Q: The target is thiamine phosphate synthase/TenI domain-containing protein, and the binder is a nanobody, each numbered sequentially along its chain.

Target sequence: MTMKLVILTKSTFFVEEDNILATLFNEGMENLHVYKPGASSLYLERLLSLLPEEHHSKITIHNHYHLKNEFHLAGIHIDNDKATYPSGYKGSIGRSCTDLTTLKKLKKKSDYVFLGNIFDSIEFKEKKSNFNIKQLEEASYQGLIDKHVFAFGGMNIEHAKIVRQLGFGGIVICGDLWQHFDIHRQTDFKTILTHFEKLHKTIS

Starting nanobody: DVQLVESGGGLVQPGGSLRLSCAASESLSDILLLAWYRQGPGEQRELVAVILSSGDTNYADSVKGRFTISRDNAKNMVYLLMSNLRPEDTAVYYCNRFKDQPWGQGTQVTVSS

Both the structures and the verdicts on binding come from computer prediction; none of it is measured.

Q: The first variant carries L33F, S53P and D56V. In the starting design, the baseline for now, the binder's Leu33 in CDR1 packs against the target's Glu137 and Tyr141. In CDR2, Ser53 hydrogen-bonds to Glu137 through both backbone and side chain, and Asp56 forms a salt bridge with Lys134 while sitting near the like-charged Glu138. Might this variant be expected to bind the target more poorly?

A: Yes, much poorer binding is expected, so the baseline stays. The model offers no placement it trusts, which leaves no new contacts to read. One likely factor is that valine has no charge to pair with Lys134, though the three edits can't be separated.

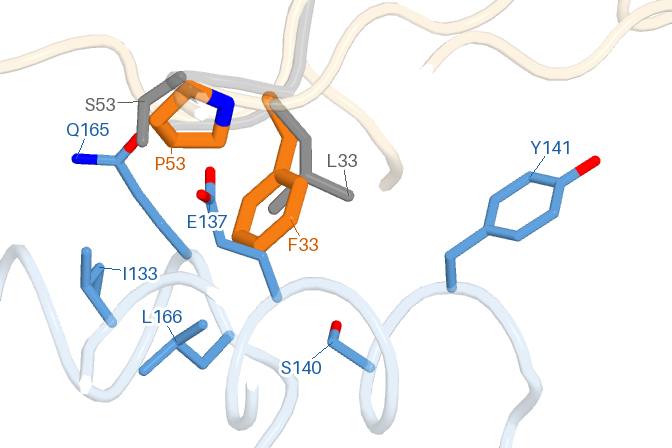
L33F and S53P laid onto the earlier design's pose, with the old side chains gray, the new ones orange and target residues such as Glu137 and Tyr141 blue. Each close-up shows one of several predicted models, with close polar atoms joined by dashes; the text counts only contacts that most of the models share.

Q: Next come L33R, D56L and F98H, on the same baseline. Leu33 and Asp56 touch what they did before, and Phe98, in CDR3, packs on the target's Tyr141. Is this combination a favourable change for binding the target?

A: No, it is predicted to be strongly unfavourable, and the baseline is unchanged. Again the modelled complex can't be relied on for contacts. Histidine is more polar than phenylalanine and may suit the face of Tyr141 less well, but the other two edits could matter as much.

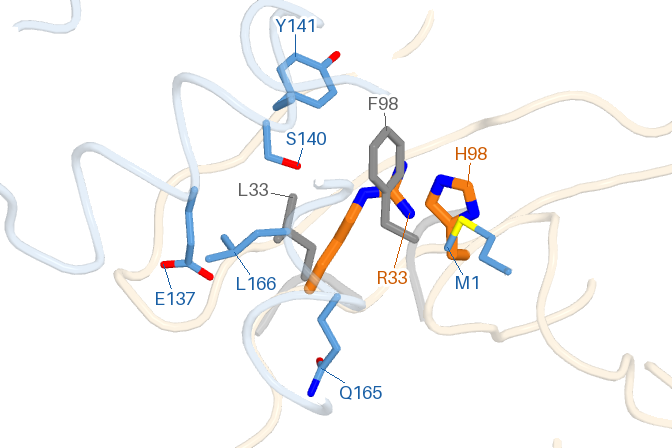
F98H and L33R laid onto the earlier design's pose, near the target's Glu137, Tyr141 and Gln165.

Q: The next variant has L33Y, S53D and D56T. These are the binder positions that meet Glu137 and Tyr141, Glu137 alone, and Lys134. State whether the set is favourable or unfavourable for binding.

A: Unfavourable, by a wide margin, according to the prediction. The baseline remains the starting design. No dependable pose emerges, but S53D would place a negative charge where Ser53 meets the negative Glu137, and repulsion there is a plausible contributor.

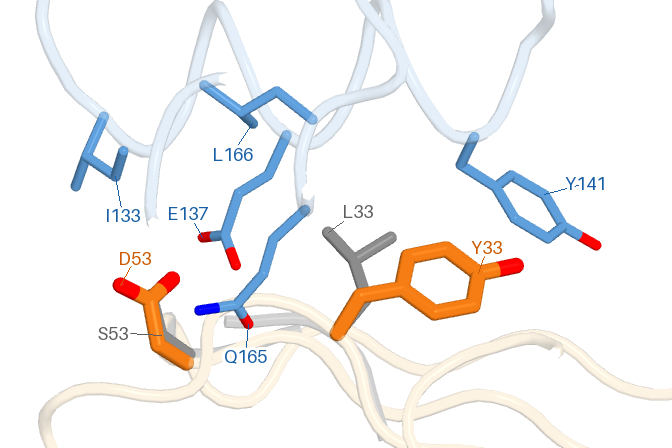
L33Y and S53D laid onto the earlier design's pose, with Glu137, Tyr141 and Gln165 among the target residues.

Q: Now L33Q with N58L. Leu33 packs on Glu137 and Tyr141, and Asn58, in CDR2, also packs on Tyr141. Might this variant be expected to bind more poorly?

A: Yes, far poorer binding is predicted, and the baseline holds. With no trustworthy pose, the contacts don't explain the drop, and neither edit can be singled out.

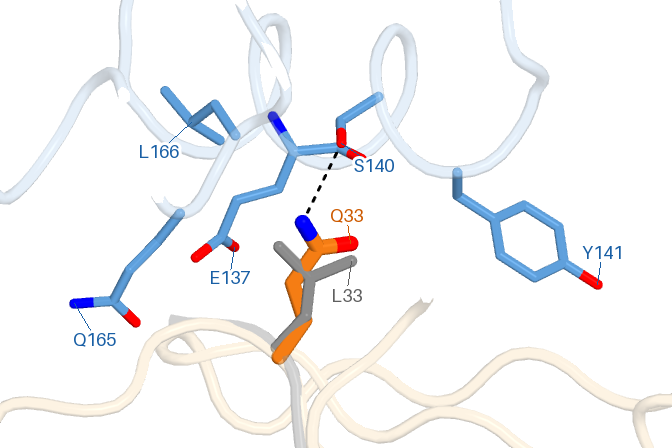
The L33Q edit beside the target's Glu137, Tyr141 and Gln165.

Q: Two edits come next, I31L and L52F. Ile31, in CDR1, only grazes the target's Gln165. Leu52, in CDR2, packs on Glu137 and Glu138. Is the pair a favourable change for binding?

A: Yes, it is predicted to be favourable, and both edits join the baseline. Leu31 still only grazes Gln165. Phe52 packs on Glu137 and now Tyr141, while the backbone of Leu33 gains a hydrogen bond to Glu137. The broad aromatic ring at 52, able to reach Tyr141, is the likelier source of the gain, although the edits were not tried apart.

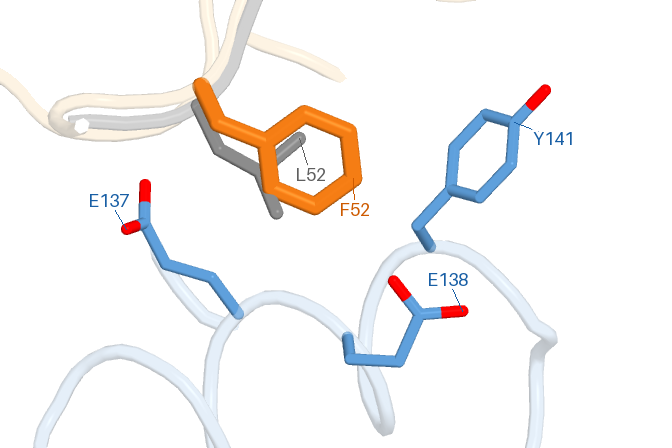
The L52F edit beside the target's Glu137, Glu138 and Tyr141.

Q: On that new baseline, F52S and S54P are tried. Phe52 packs on Glu137 and Tyr141, and its CDR2 neighbour Ser54 makes only slight contact with Glu137. State whether this is favourable or unfavourable.

A: Unfavourable, and strongly so in the prediction; neither edit is kept. Ser52 is left with a faint touch on Glu137, and Pro54 does no more than Ser54 did. Leu33 now packs on Tyr141, but that doesn't make up the difference. Serine is probably too small to replace the phenylalanine's contact.

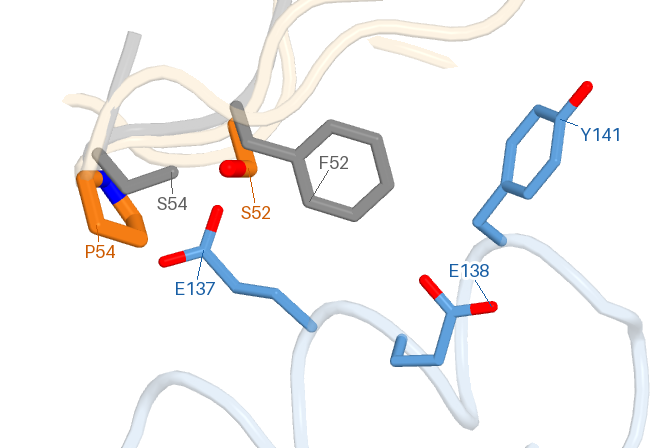
F52S and S54P near the target's Glu137, Glu138 and Tyr141.

Q: The next variant pairs N58R with K99R. Asn58 packs on Tyr141, and Lys99, in CDR3, lightly touches Ser140 and Gly143. Might it be expected to bind the target more poorly?

A: No; it is predicted to bind better, and both edits enter the baseline. Arg58 keeps its packing on Tyr141 and adds a salt bridge with Glu138. Arg99 brushes more of the target, including Met1, Tyr141 and Ile145, but only lightly. Leu33 packs on Tyr141, while Leu32 gives up its packing on Glu137. The attraction between Arg58 and Glu138 is a reasonable explanation, with some share for Arg99 not excluded.

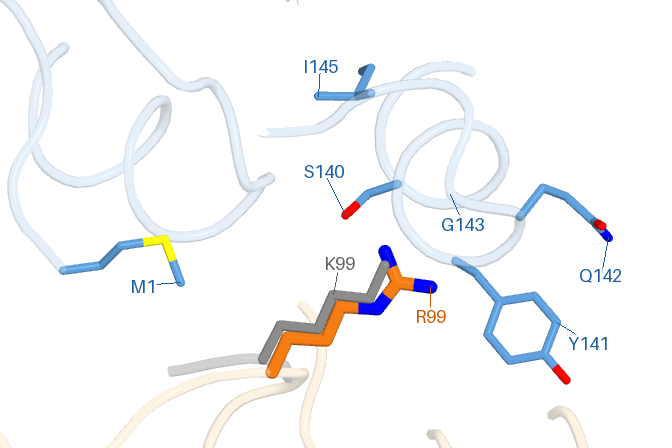
The K99R edit near the target's Ser140, Tyr141 and Gly143.

Q: L33F returns, this time with F52N. In the current baseline Leu33 packs on Glu137 and Tyr141 and its backbone hydrogen-bonds to Glu137, while Phe52 packs on Glu137, Glu138 and Tyr141. Is this a favourable change for binding?

A: No, the prediction is heavily unfavourable, so the baseline keeps Leu33 and Phe52. The model settles on no reliable pose. Asparagine is smaller and has no aromatic ring, so losing Phe52's broad contact probably contributes.

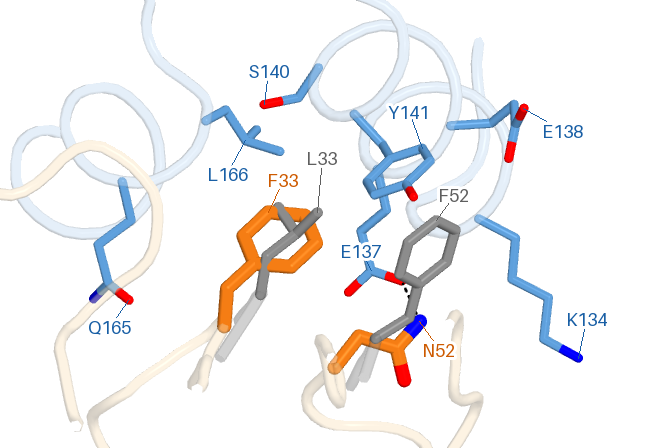
L33F and F52N near the target's Glu137, Glu138 and Tyr141.

Q: Then L33G with Y59W. Leu33 has the contacts just described, whereas Tyr59, in CDR2, has no steady contact with the target. State whether the pair is favourable or unfavourable for binding.

A: Unfavourable, with a large predicted loss; the baseline is unchanged. There is no credible new interface to inspect. Glycine has no side chain to pack on Glu137 and Tyr141, which may account for part of it, but Y59W can't be cleared.

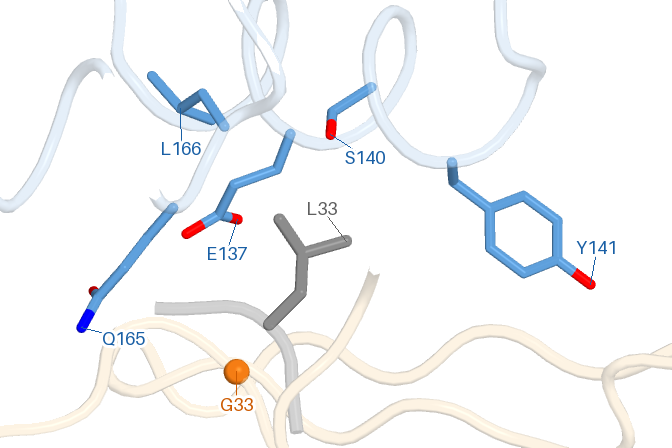
The L33G edit near the target's Glu137, Tyr141 and Gln165.

Q: Three edits follow: S54N, R58I and D100M. Ser54 slightly touches Glu137, Arg58 holds its salt bridge with Glu138 and packs on Tyr141, and Asp100, in CDR3, just reaches Met1 of the target. Might this variant bind more poorly?

A: Yes, much poorer binding is expected, and none of the three is carried forward. The modelled pose is too uncertain to give contacts. Isoleucine is uncharged and so can't pair with Glu138, a likely cost, though not one isolated here.

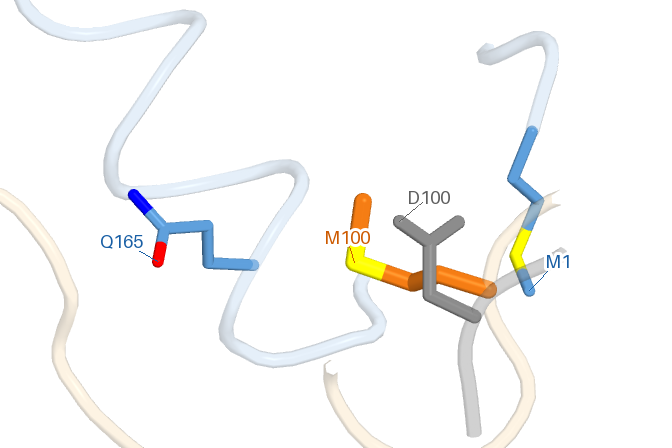
D100M laid onto the earlier design's pose, near the target's Met1 and Gln165.

Q: L32W, R58K and R97T are next. Leu32, in CDR1, packs on Ile133, Ile162, Gln165 and Leu166 and hydrogen-bonds to Gln165 through its backbone. Arg58 pairs with Glu138 and packs on Tyr141, and Arg97, in CDR3, packs on Gln165. Is the set a favourable change?

A: No, it is predicted to be very unfavourable, and the baseline stands. No pose is firm enough to interpret. Lysine keeps the positive charge at 58, so lost charge there is not the obvious cause. Tryptophan is much larger than leucine and may fit poorly among Leu32's target neighbours.

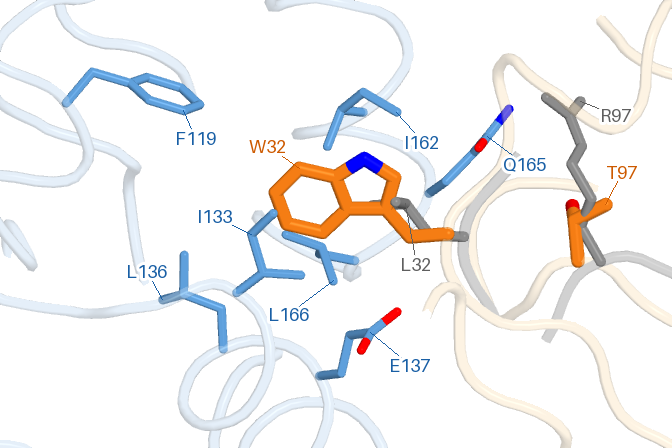
L32W and R97T near the target's Ile133, Gln165 and Leu166.

Q: Next, D30S, L31I and S54D. The backbone of Asp30, in CDR1, hydrogen-bonds to Gln165, Leu31 grazes the same residue, and Ser54 slightly touches Glu137. State whether this is favourable or unfavourable for binding.

A: Favourable, by prediction, and all three edits join the baseline, which returns position 31 to its original isoleucine. Ser30 keeps the backbone hydrogen bond, and Ile31 still only grazes Gln165. Asp54 now packs on Lys134 and forms a salt bridge with it, and Phe52 packs there too. Leu32 regains Glu137 but loses Ile162, while Leu33 keeps only its packing on Glu137. The new opposite-charge pair at 54 is the most visible reason, though the edits came together.

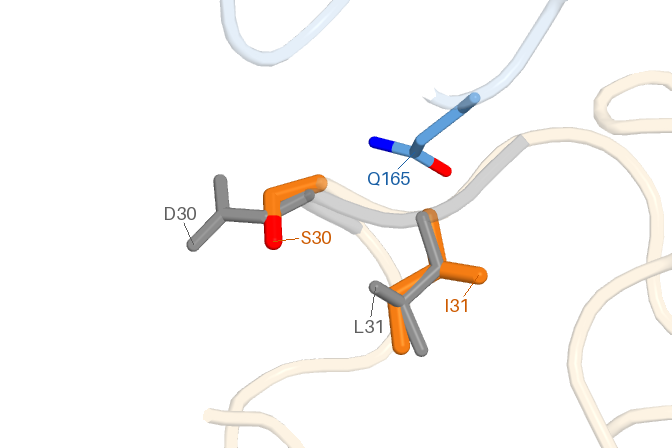
D30S and L31I beside the target's Gln165.

Q: On this baseline, D56Y and R99I are tried. Asp56 packs on Lys134 and forms a salt bridge with it, and the side chain of Arg99 hydrogen-bonds to the backbone of Ser140. Might the variant be expected to bind more poorly?

A: Yes, far poorer binding is predicted, and both edits are dropped. Tyr56 still packs on Lys134 but without the salt bridge, and Ile99 packs on Gln165 instead of bonding to Ser140. Phe52 and Asp54 also lose their packing on Lys134. Replacing two charged side chains with uncharged ones probably weakens this region.

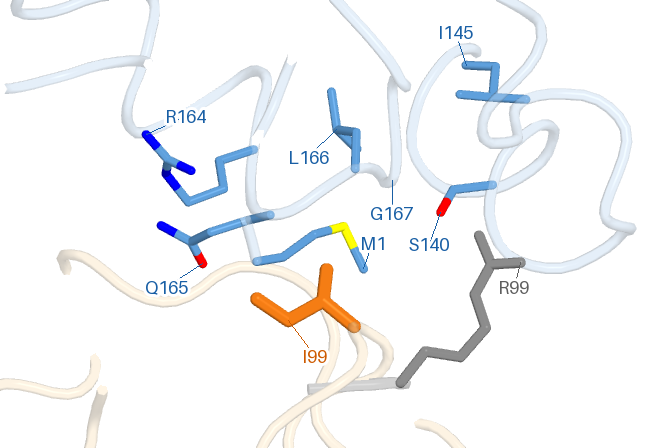
The R99I edit near the target's Ser140, Ile145 and Gln165.

Q: Now S30K, L32V and L33I, all in CDR1. Ser30 hydrogen-bonds to Gln165 through its backbone; Leu32 does the same and packs on Ile133, Glu137, Gln165 and Leu166; Leu33 packs on Glu137. Is this a favourable change for binding the target?

A: No, the prediction is strongly unfavourable, and the baseline is kept. Both backbone hydrogen bonds survive, and Ile33 still packs on Glu137, but Val32 loses Ile133 and Leu166. Asp54 also ends up near the like-charged Glu137. Valine's shorter side chain plausibly costs greasy contact, though that may not explain so large a drop.

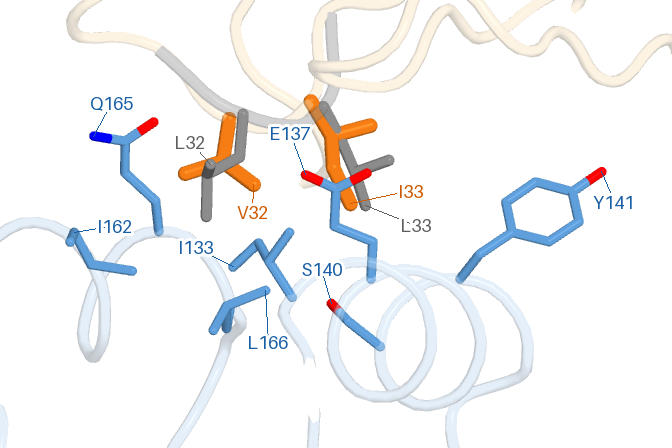
L32V and L33I near the target's Ile133, Glu137 and Leu166.

Q: The next variant combines L33P and R58L. Leu33 packs on Glu137, and Arg58 pairs with Glu138 while packing on Tyr141. State whether it is favourable or unfavourable.

A: Unfavourable, with much weaker binding predicted, so neither edit is carried forward. The new pose is not dependable. Leucine at 58 can't form the salt bridge with Glu138, a probable part of the loss alongside whatever proline does at 33.

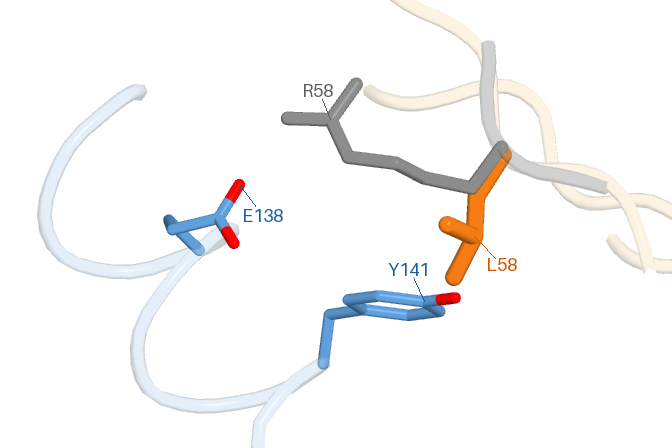
R58L laid onto the earlier design's pose, beside the target's Glu138 and Tyr141.

Q: D56G and R58S come next. Asp56 packs on and pairs with Lys134, and Arg58 pairs with Glu138 and packs on Tyr141. Might this variant be expected to bind more poorly?

A: Yes, plainly poorer binding is expected, and the baseline remains. Gly56 has no steady contact with the target. Ser58 still packs on Tyr141 and gains a hydrogen bond to it. Two salt bridges are gone, which fits the predicted loss.

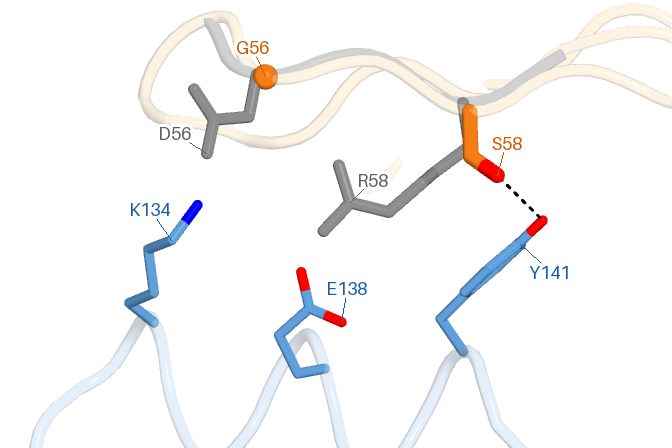
R58S and D56G near the target's Lys134, Glu138 and Tyr141.

Q: Then L33R with F98Y. Leu33 packs on Glu137, and Phe98 packs on Tyr141. Is the pair a favourable change for binding?

A: No, it is predicted to be highly unfavourable, and the baseline is unchanged. Without a reliable pose, the contacts don't explain why. F98Y only adds a hydroxyl group, while L33R is the more drastic swap, but they were not tested separately.

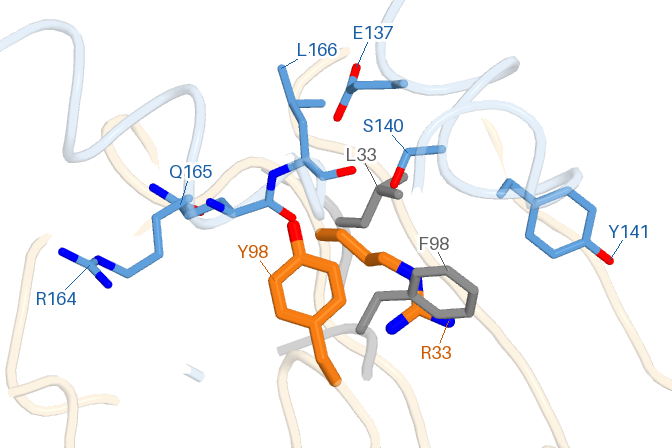
F98Y and L33R laid onto the earlier design's pose, near the target's Glu137, Tyr141 and Gln165.

Q: Which design finishes as the best?

A: The baseline now standing, which differs from the start by D30S, L52F, S54D, N58R and K99R. It is predicted to bind far better than the starting design.

Final nanobody: DVQLVESGGGLVQPGGSLRLSCAASESLSSILLLAWYRQGPGEQRELVAVIFSDGDTRYADSVKGRFTISRDNAKNMVYLLMSNLRPEDTAVYYCNRFRDQPWGQGTQVTVSS

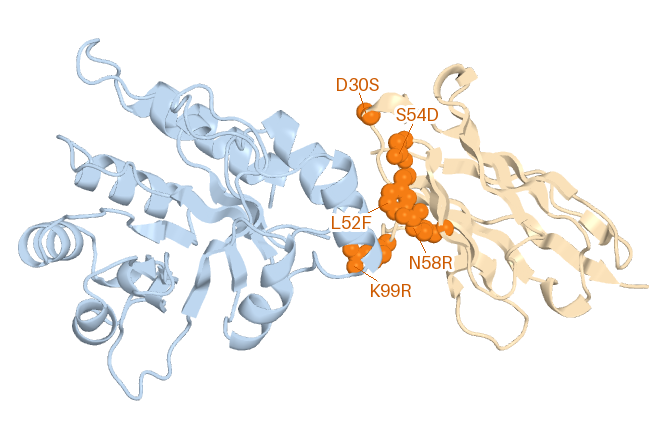
The whole final complex, with the target pale blue, the binder pale orange and the side chains that differ from the start shown as orange spheres.

Q: What does this target want from a binder?

A: The predictions favor a CDR2 that matches the target's alternating charges. Negative side chains at 54 and 56 suit Lys134, and arginine at 58 suits Glu138 while packing on Tyr141. Every uncharged replacement tried at 56 or for Arg58 came with a loss, always in company; lysine at 58 also failed, but beside two other edits.

Between those charges, a broad aromatic at 52 is favored, since phenylalanine came in with a gain and both small polar replacements came with large losses. Ser53 is best left alone: it hydrogen-bonds to Glu137, and neither proline nor aspartate was in a successful variant.

In CDR1, leucine at 32 suits the greasy patch of Ile133 and Leu166, and both a larger and a smaller replacement accompanied losses. Leucine at 33 is the safest choice, as every substitute appeared in a losing variant, though never alone, so the cause stays open. Positions 30 and 31 look more tolerant: serine at 30 keeps the backbone hydrogen bond, and either isoleucine or leucine at 31 appeared in improved designs.

In CDR3, phenylalanine at 98 against Tyr141 and arginine at 99 near Ser140 are worth keeping. What to avoid is removing the charges that face Lys134 and Glu138, adding negative charge beside Glu137, or shrinking the aromatic at 52.